Mutating a nanobody against a bacterial tetratricopeptide repeat protein

Target, a bacterial tetratricopeptide repeat protein or one domain of it: MIHADLLAALDAALAGDWDRAHAITQKDERDPLACWIHAVLHKIEGDVCNSRYWYARAGHDYDEYPDAREELAAIRARLAPTLPGMPD

Starting nanobody, numbered sequentially like the target: QVQLVESGGGMVQPGGSLRLSCAASGFTSKNFLSSWVRRAPGKGPEWVSTISSNSGYIDYADSVKGRFTISRDNAKNTLYLQMNSLKPEDTALYYCAKLDLGKGAENYYWGQGTQVTVSS

Structure prediction before any mutation:
């Protein structure tokens, strides 16, 4: 999955548009970053079993971030080349 | 008003060490996700490291794992990056970035950057 799609999913999730974010992450069940965002989305909705499934595929731990919004922001930070407001 | 000021950059020989600092002021919230990002000559921005607001999660880019250590000092409101075993490919302008989680908006704040030059 390309960075633009990953950023679109993260931005949708941070804006509270769960359905759009989920639809994007479902397109790629193998990309580790897509799996990670997918896992956080299920944590947000309270689907613990599904969330843990996607965390395992992503190589991250369900309990690593207690705050899902901070976790989404941490994933977004890893995509720094496209972060808004960065000095030229 | 949020201000971020990086310092600690400079010239160093390969194998050397530097400690970068990012002093923050004007914060009314302690709920900031903090990152280091670098821009090497002729390349686009590269994420280096992130530390969560409670320091419970720390992550590094593969290129710096084992050599760089991110930390924070809450009493001084300062973010640090300890850089050891520096290589010429670490030459870059290093920025600190902070995301304000407490304001409900996804606003990143950036410093001006501090130059690190590793050359033999």
């Amino acid at each position: 999955m390309i960075h633009a799609d990953l950023l679109a999913a993260l931005d949708a999730a941070l804006a509270g548009d769960w359905d759009r974010a989920h639809a994007i992450t479902q397109k790629d069940e193998r990309d580790p970053l897509a799996c990670w965002i997918h896992a956080v989305l299920h944590k947000i909705e309270g689907d613990v079993c599904n969330s843990r499934y996607w965390y395992a595929r992503a190589g991250h731990d369900y309990d690593e971030y207690p705050d899902a919004r901070e976790e989404l922001a941490a994933i977004r930070a890893r995509l720094a080349p496209t972060l808004p407001g960065m000095p030229d | 008003q949020v201000q971020l000021v990086e310092s600690g950059g400079g010239m160093v020989q390969p194998g050397g060490s530097l400690r970068l600092s990012c002093a923050a002021s004007g914060f009314t919230s302690k709920n900031f996700l903090s990152s280091w990002v670098r821009r090497a000559p002729g390349k686009g921005p590269e994420w280096v490291s992130t530390i969560s607001s409670n320091s419970g999660y720390i992550d590094y880019a593969d290129s710096v794992k084992g050599r760089f250590t991110i930390s924070r000092d809450n009493a001084k409101n300062t973010l640090y990056l300890q850089m050891n075993s520096l290589k010429p490919e670490d030459t870059a302008l290093y920025y600190c970035a902070k995301l304000d989680l407490g304001k409900g908006a996804e606003n990143y704040y950036w410093g001006q950057g501090t130059q690190v030059t590793v050359s033999s």

All structures and outcomes here are computed predictions, not experimental measurements.

1. Tell me if the binder mutations S52Y in CDR2 and L99V and L101K in CDR3 compromise binding. Result: Yes, predicted binding is severely compromised. Originally, S52 and L99 graze the target, while L101 packs against target E70 and hydrogen-bonds through its backbone to target R69. The variant cannot be placed reliably, so no mutation can be singled out. The starting design remains the template, the best design so far.

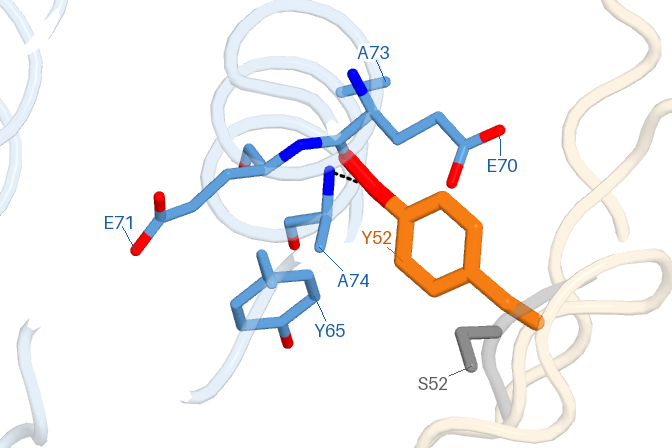
S52Y near target Y65, E70 and A74, with the old side chain gray, the new one orange and target residues blue. The close-ups each come from a single predicted structure, whose polar contacts are dashed; the discussion ignores those that don't recur across predictions.

2. Rate L99I as a modification to the binder. Result: Neutral, most likely. Leucine only brushes target A73, and its isomer isoleucine finds no lasting contact, so little changes. The template stays.

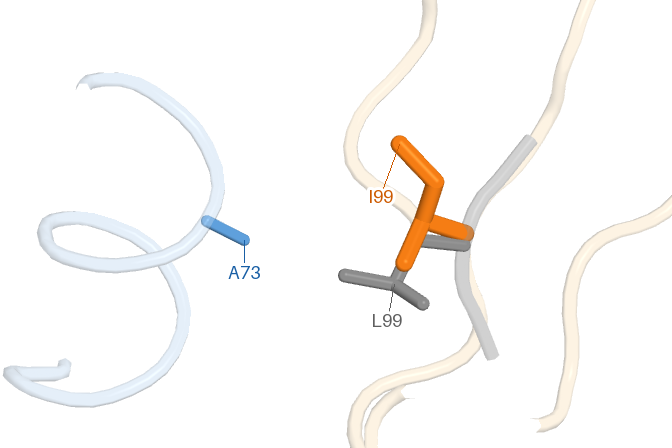
L99I beside target A73.

3. Claim: the CDR2 variant Y57T and the template bind about equally. True or false? Result: False; the variant is predicted to bind better. Threonine keeps tyrosine's packing against target E64 and Y65 and adds a hydrogen bond to the E64 backbone. A hydroxyl on a short side chain probably suits this loop better. Y57T joins the template.

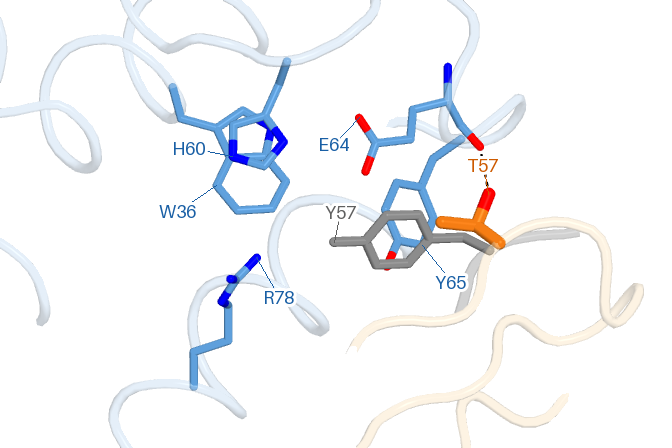
Y57T among target H60, E64, Y65 and R78.

4. Is this binder improved by S53K in CDR2 with L101W and Y108R in CDR3? Result: It appears not; predicted binding hardly changes. K53 loses serine's side-chain hydrogen bond to target E70, while W101 spreads across target D67, R69, E70 and A73. R108 trades packing on target L83 and P84 for a hydrogen bond to the A80 backbone, but brings its positive charge near target R76. Gains and losses may cancel, and the template stands.

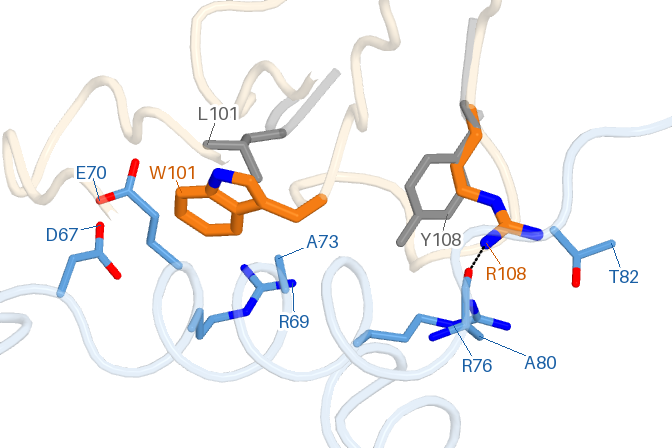
L101W and Y108R near target R69, E70, R76 and A80, with the old binder laid onto the new pose.

5. Tell me if T57L, D59A and L101V together compromise binding. Result: Yes, predicted binding is far worse, with no dependable bound arrangement. The new CDR2 side chains can form neither T57's hydrogen bond to target E64 nor D59's salt bridge to target R78. Losing these polar anchors is a plausible cause, though neither is tested alone here. The template is kept.

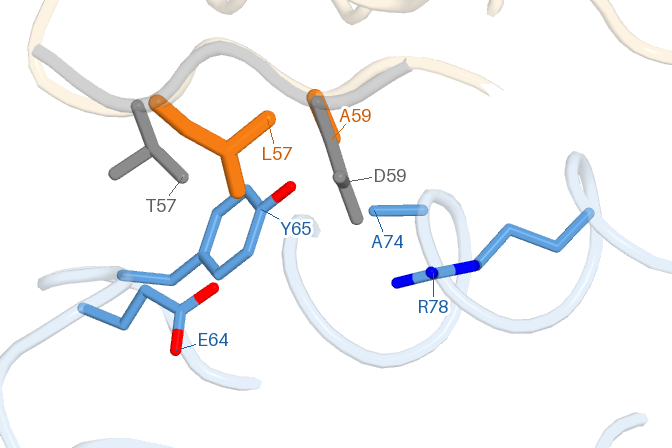
T57L and D59A near target E64, Y65 and R78, with the variant laid onto the earlier pose.

6. Rate the pairing of S35L in CDR1 and G104Y in CDR3. Result: Beneficial, most likely. S35 grazes target A77, and leucine grazes both A77 and L83. G104 skims target R69, whereas tyrosine has no steady partner. These contacts explain little, although binder N54, L101 and E106 gain packing on target P66, R69 and L14, respectively. Both mutations are carried forward.

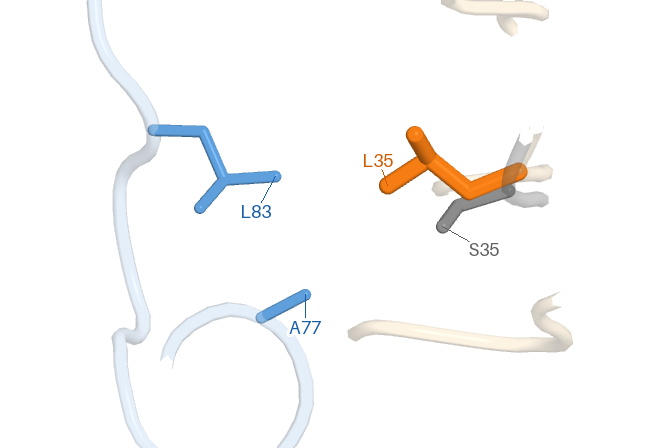
S35L beside target A77 and L83.

7. Claim: the CDR3 variant with E106W and Y108N binds about as well as the template. True or false? Result: False; it is predicted to bind worse. Tryptophan extends glutamate's contact with target L14 to A73, R76 and L83. Asparagine replaces tyrosine's packing on target L83 and P84 with a hydrogen bond to the P84 backbone. Either the added bulk or the lost ring could be responsible. Neither mutation is kept.

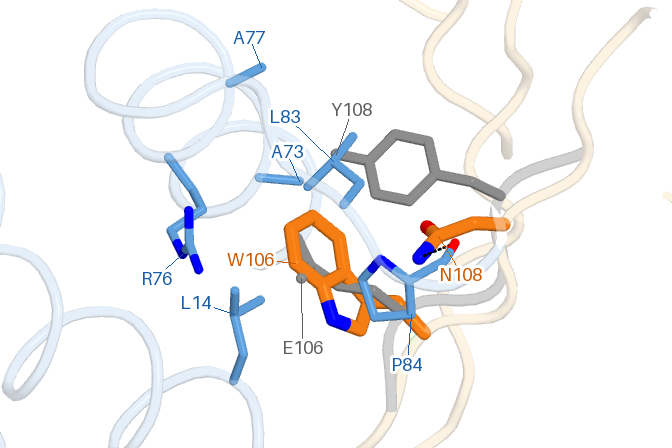
E106W and Y108N among target L14, R76, L83 and P84.

8. Is this binder improved by L99I with E106L? Result: It appears so; predicted binding strengthens. Position 99 still only brushes target A73, while L106 packs against A73 as well as L14. Leucine plausibly suits these nonpolar partners better than a charged glutamate. Trial 2 also points toward E106L, though on an earlier template. Both mutations enter the template.

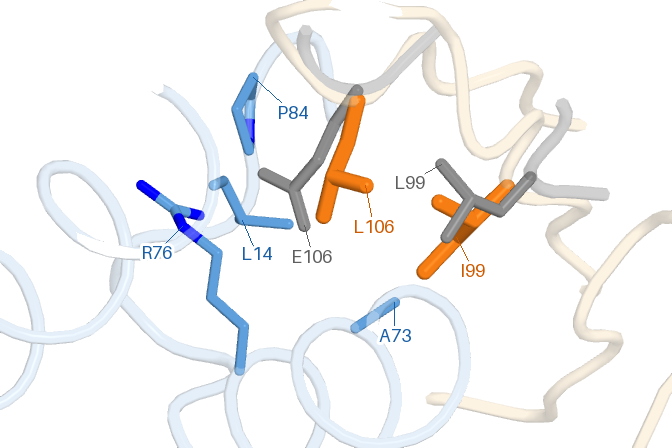
E106L and L99I near target L14, A73 and R76.

9. Tell me if A105G in CDR3 compromises binding. Result: No, predicted binding is intact. Alanine only skims target R69, and glycine makes no steady contact, so the methyl group seems dispensable. Without a gain, the template stays.

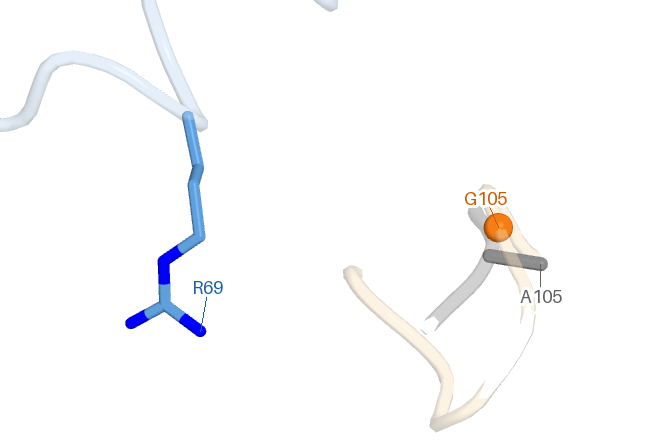
A105G beside target R69.

10. Rate L101V on its own. Result: Neutral, most likely. Valine keeps the packing on target E70 and rests against target R69, losing the backbone hydrogen bond that leucine makes to it. The exchange seems even, and the template is unchanged.

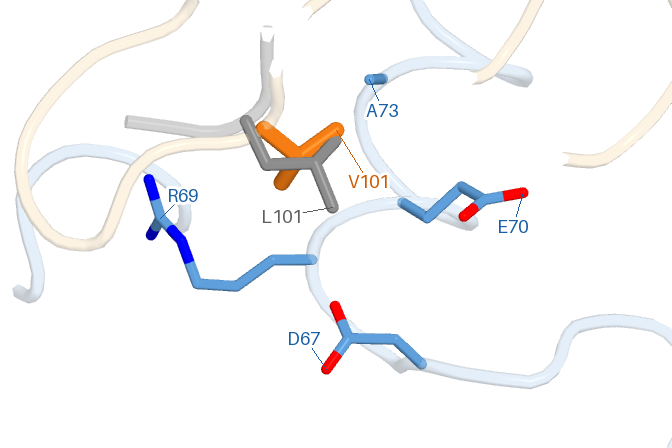
L101V among target D67, R69, E70 and A73.

11. Claim: the CDR3 variant K103A and the template bind about equally. True or false? Result: True, according to the prediction. Both residues hydrogen-bond to target R69 through their backbone, which probably explains why the long, charged side chain can go. The mutation is not adopted.

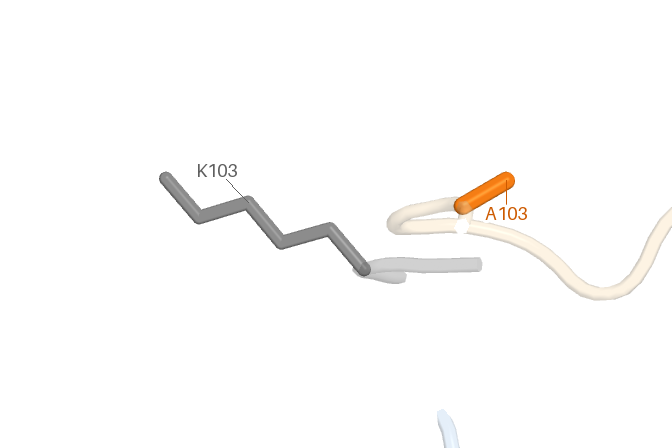
K103A, with the old binder laid onto the new pose and no target residue close enough to draw.

12. Is this binder improved by T57Y? Result: It appears not; predicted binding worsens. Tyrosine still lies against target E64 and Y65, but threonine's hydrogen bond to the E64 backbone disappears. This mirrors trial 3 and supports a preference for the small polar side chain. The template keeps T57.

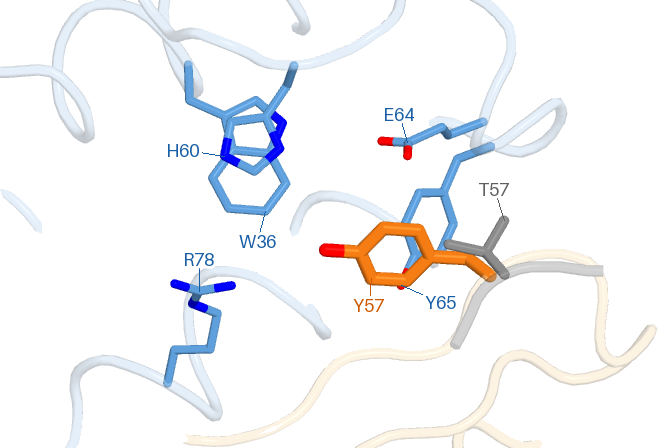
T57Y among target H60, E64, Y65 and R78.

13. Tell me if combining L101V and A105G compromises binding. Result: No, predicted binding is intact. V101 again exchanges a backbone hydrogen bond to target R69 for packing, and G105 skims that arginine as alanine does. Two individually neutral mutations remain neutral together, so the template stands.

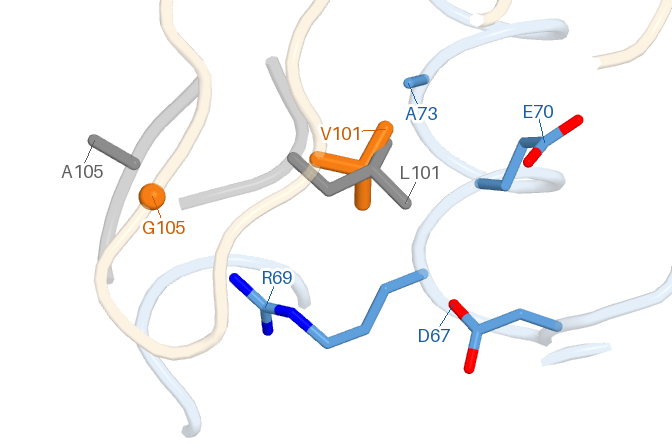
L101V and A105G near target D67, R69 and E70.

14. Rate K103A together with L106I. Result: Harmful, most likely. A103 loses the backbone hydrogen bond to target R69, and I106 holds target L14 but lets go of A73. Because K103A alone is neutral, suspicion falls on L106I, at least in this pairing. Isoleucine branches closer to the backbone and may fit less well. Both mutations are dropped.

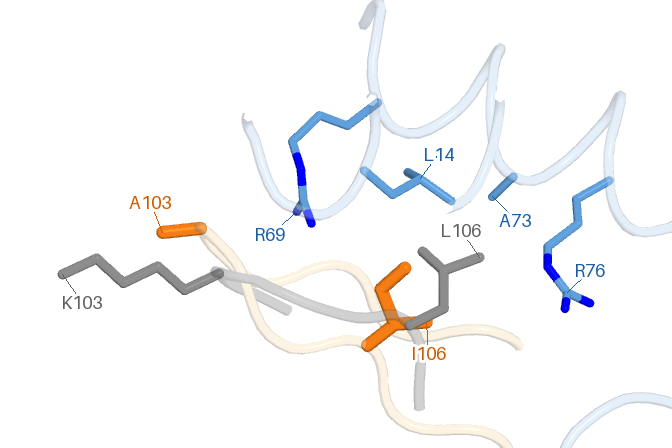
L106I and K103A with target L14, R69, A73 and R76.

15. Claim: a variant with L33V in CDR1, plus L101V and A105G, binds about as well as the template. True or false? Result: False; it is predicted to bind better. V101 and G105 behave as in the neutral trial 13, so L33V makes the difference. V33 keeps target E70 and A74 but releases A73, while binder L35 and I99 now pack against target A77. The smaller side chain may let its neighbors settle onto the helix. All three mutations join the template.

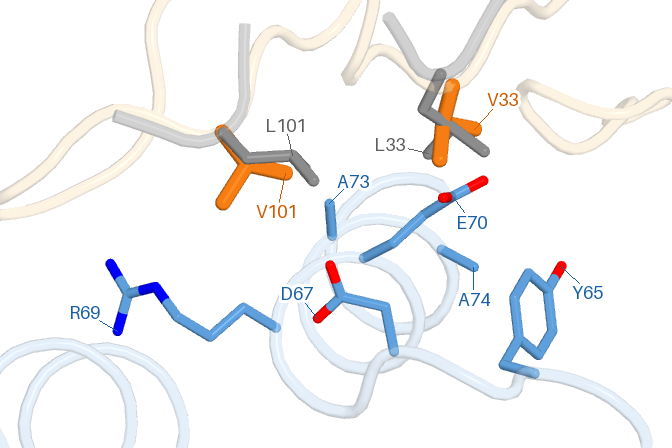
L33V and L101V near target R69, E70, A73 and A74.

16. Is this new template improved by T57Y? Result: It appears not; predicted binding worsens sharply. Tyrosine adds packing on target W36 and H60, a hydrogen bond to target R78 and a backbone-to-backbone bond with target E64. However, threonine's side-chain bond is gone, and binder L35 and I99 lose their packing on target A77. Despite its extra contacts, the ring may unseat the rest of the interface. T57 stays.

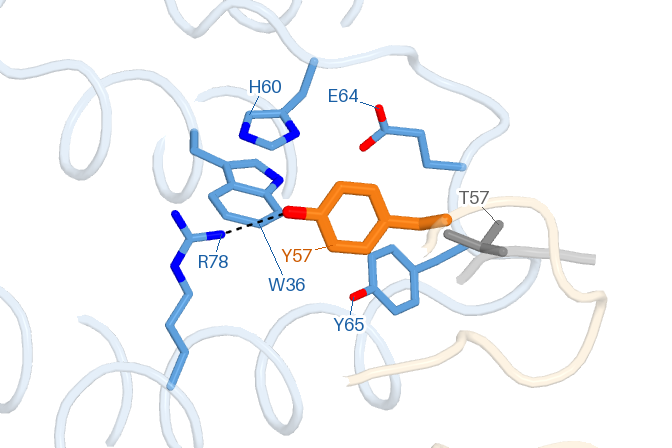
T57Y among target W36, H60, E64, Y65 and R78.

17. Tell me if V33L with I99L compromises binding. Result: Yes, predicted binding is far weaker. L33 regains target A73, while L99 only grazes target A77, against which isoleucine packs. This fits the preference for valine inferred in trial 15, but I99L may share the blame. The template is retained.

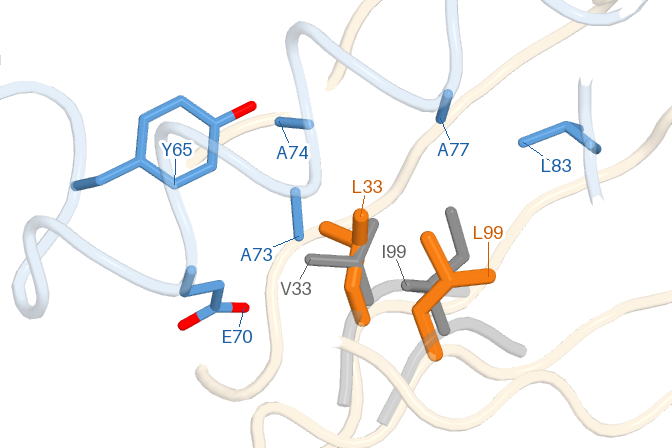
V33L and I99L near target E70, A73, A74 and A77.

18. Rate the combination of I99L and L106I. Result: Harmful, most likely. L99 keeps target A77 and adds A73, and I106 retains leucine's partners, target L14, A73 and R76. Although binder V101 loses its packing on target E70, the contacts offer no clear explanation. Neither mutation is kept.

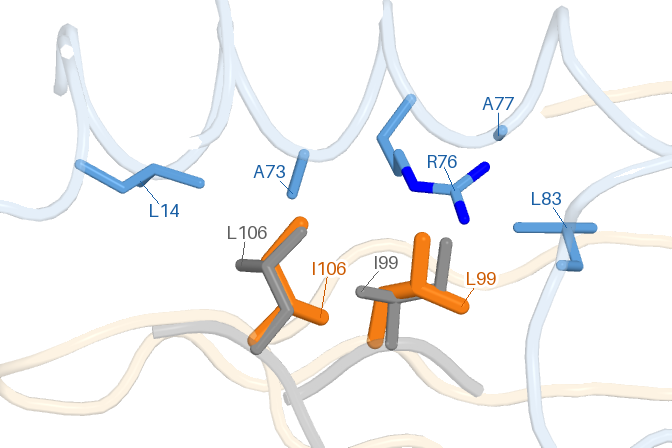
L106I and I99L among target L14, A73, R76 and A77.

19. Claim: the CDR1 variant F32G and the template bind about equally. True or false? Result: False; the variant is predicted to bind better. Both residues merely brush target E70, so the effect is probably indirect. Binder V33 and I99 gain packing on target A73, perhaps because glycine lets CDR1 adjust, while V101 loses its packing on target E70. F32G joins the template.

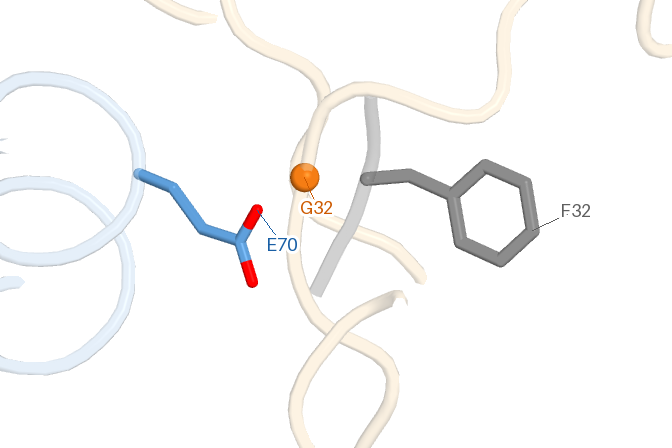
F32G beside target E70.

The best design carries F32G, L33V, S35L, Y57T, L99I, L101V, G104Y, A105G and E106L. Its interface is confidently modelled, and it is predicted to bind far better than the starting nanobody.

Final sequence: QVQLVESGGGMVQPGGSLRLSCAASGFTSKNGVSLWVRRAPGKGPEWVSTISSNSGTIDYADSVKGRFTISRDNAKNTLYLQMNSLKPEDTALYYCAKIDVGKYGLNYYWGQGTQVTVSS

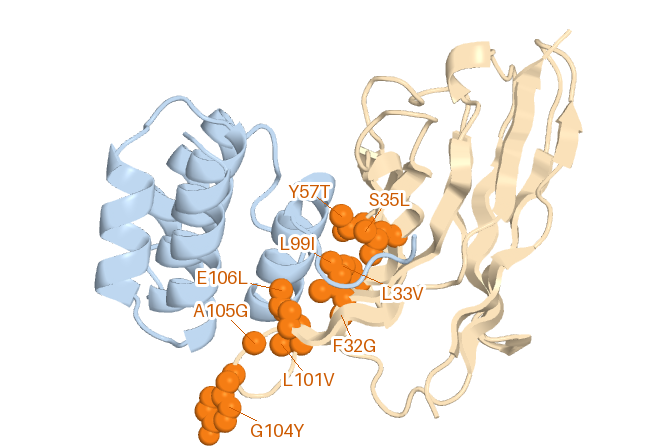
The final complex, with the target pale blue, the binder pale orange and side chains that differ from the start as orange spheres.

The predictions favor closely fitting aliphatic side chains against the target's helical A73, A74 and A77: valine at binder position 33, accompanied by L35, I99 and L106, which also reaches target L14. In CDR2 they favor threonine at 57, bonded to the target's E64 backbone, alongside the retained S53 hydrogen bond to target E70 and D59 salt bridge to target R78. Binder Y108 and the unmutated framework residues Y95 and W110 lay aromatic rings along the target loop from L83 to P87. Target R69 is held largely by the CDR3 backbone, and binder positions 101, 103 and 105 each tolerate a smaller side chain.

The predictions argue most clearly against tyrosine at binder position 57. Evidence from combined mutations also warns against restoring leucine at 33 or 99, placing isoleucine at 106, pairing W106 with N108, and stripping CDR2 of its polar anchors.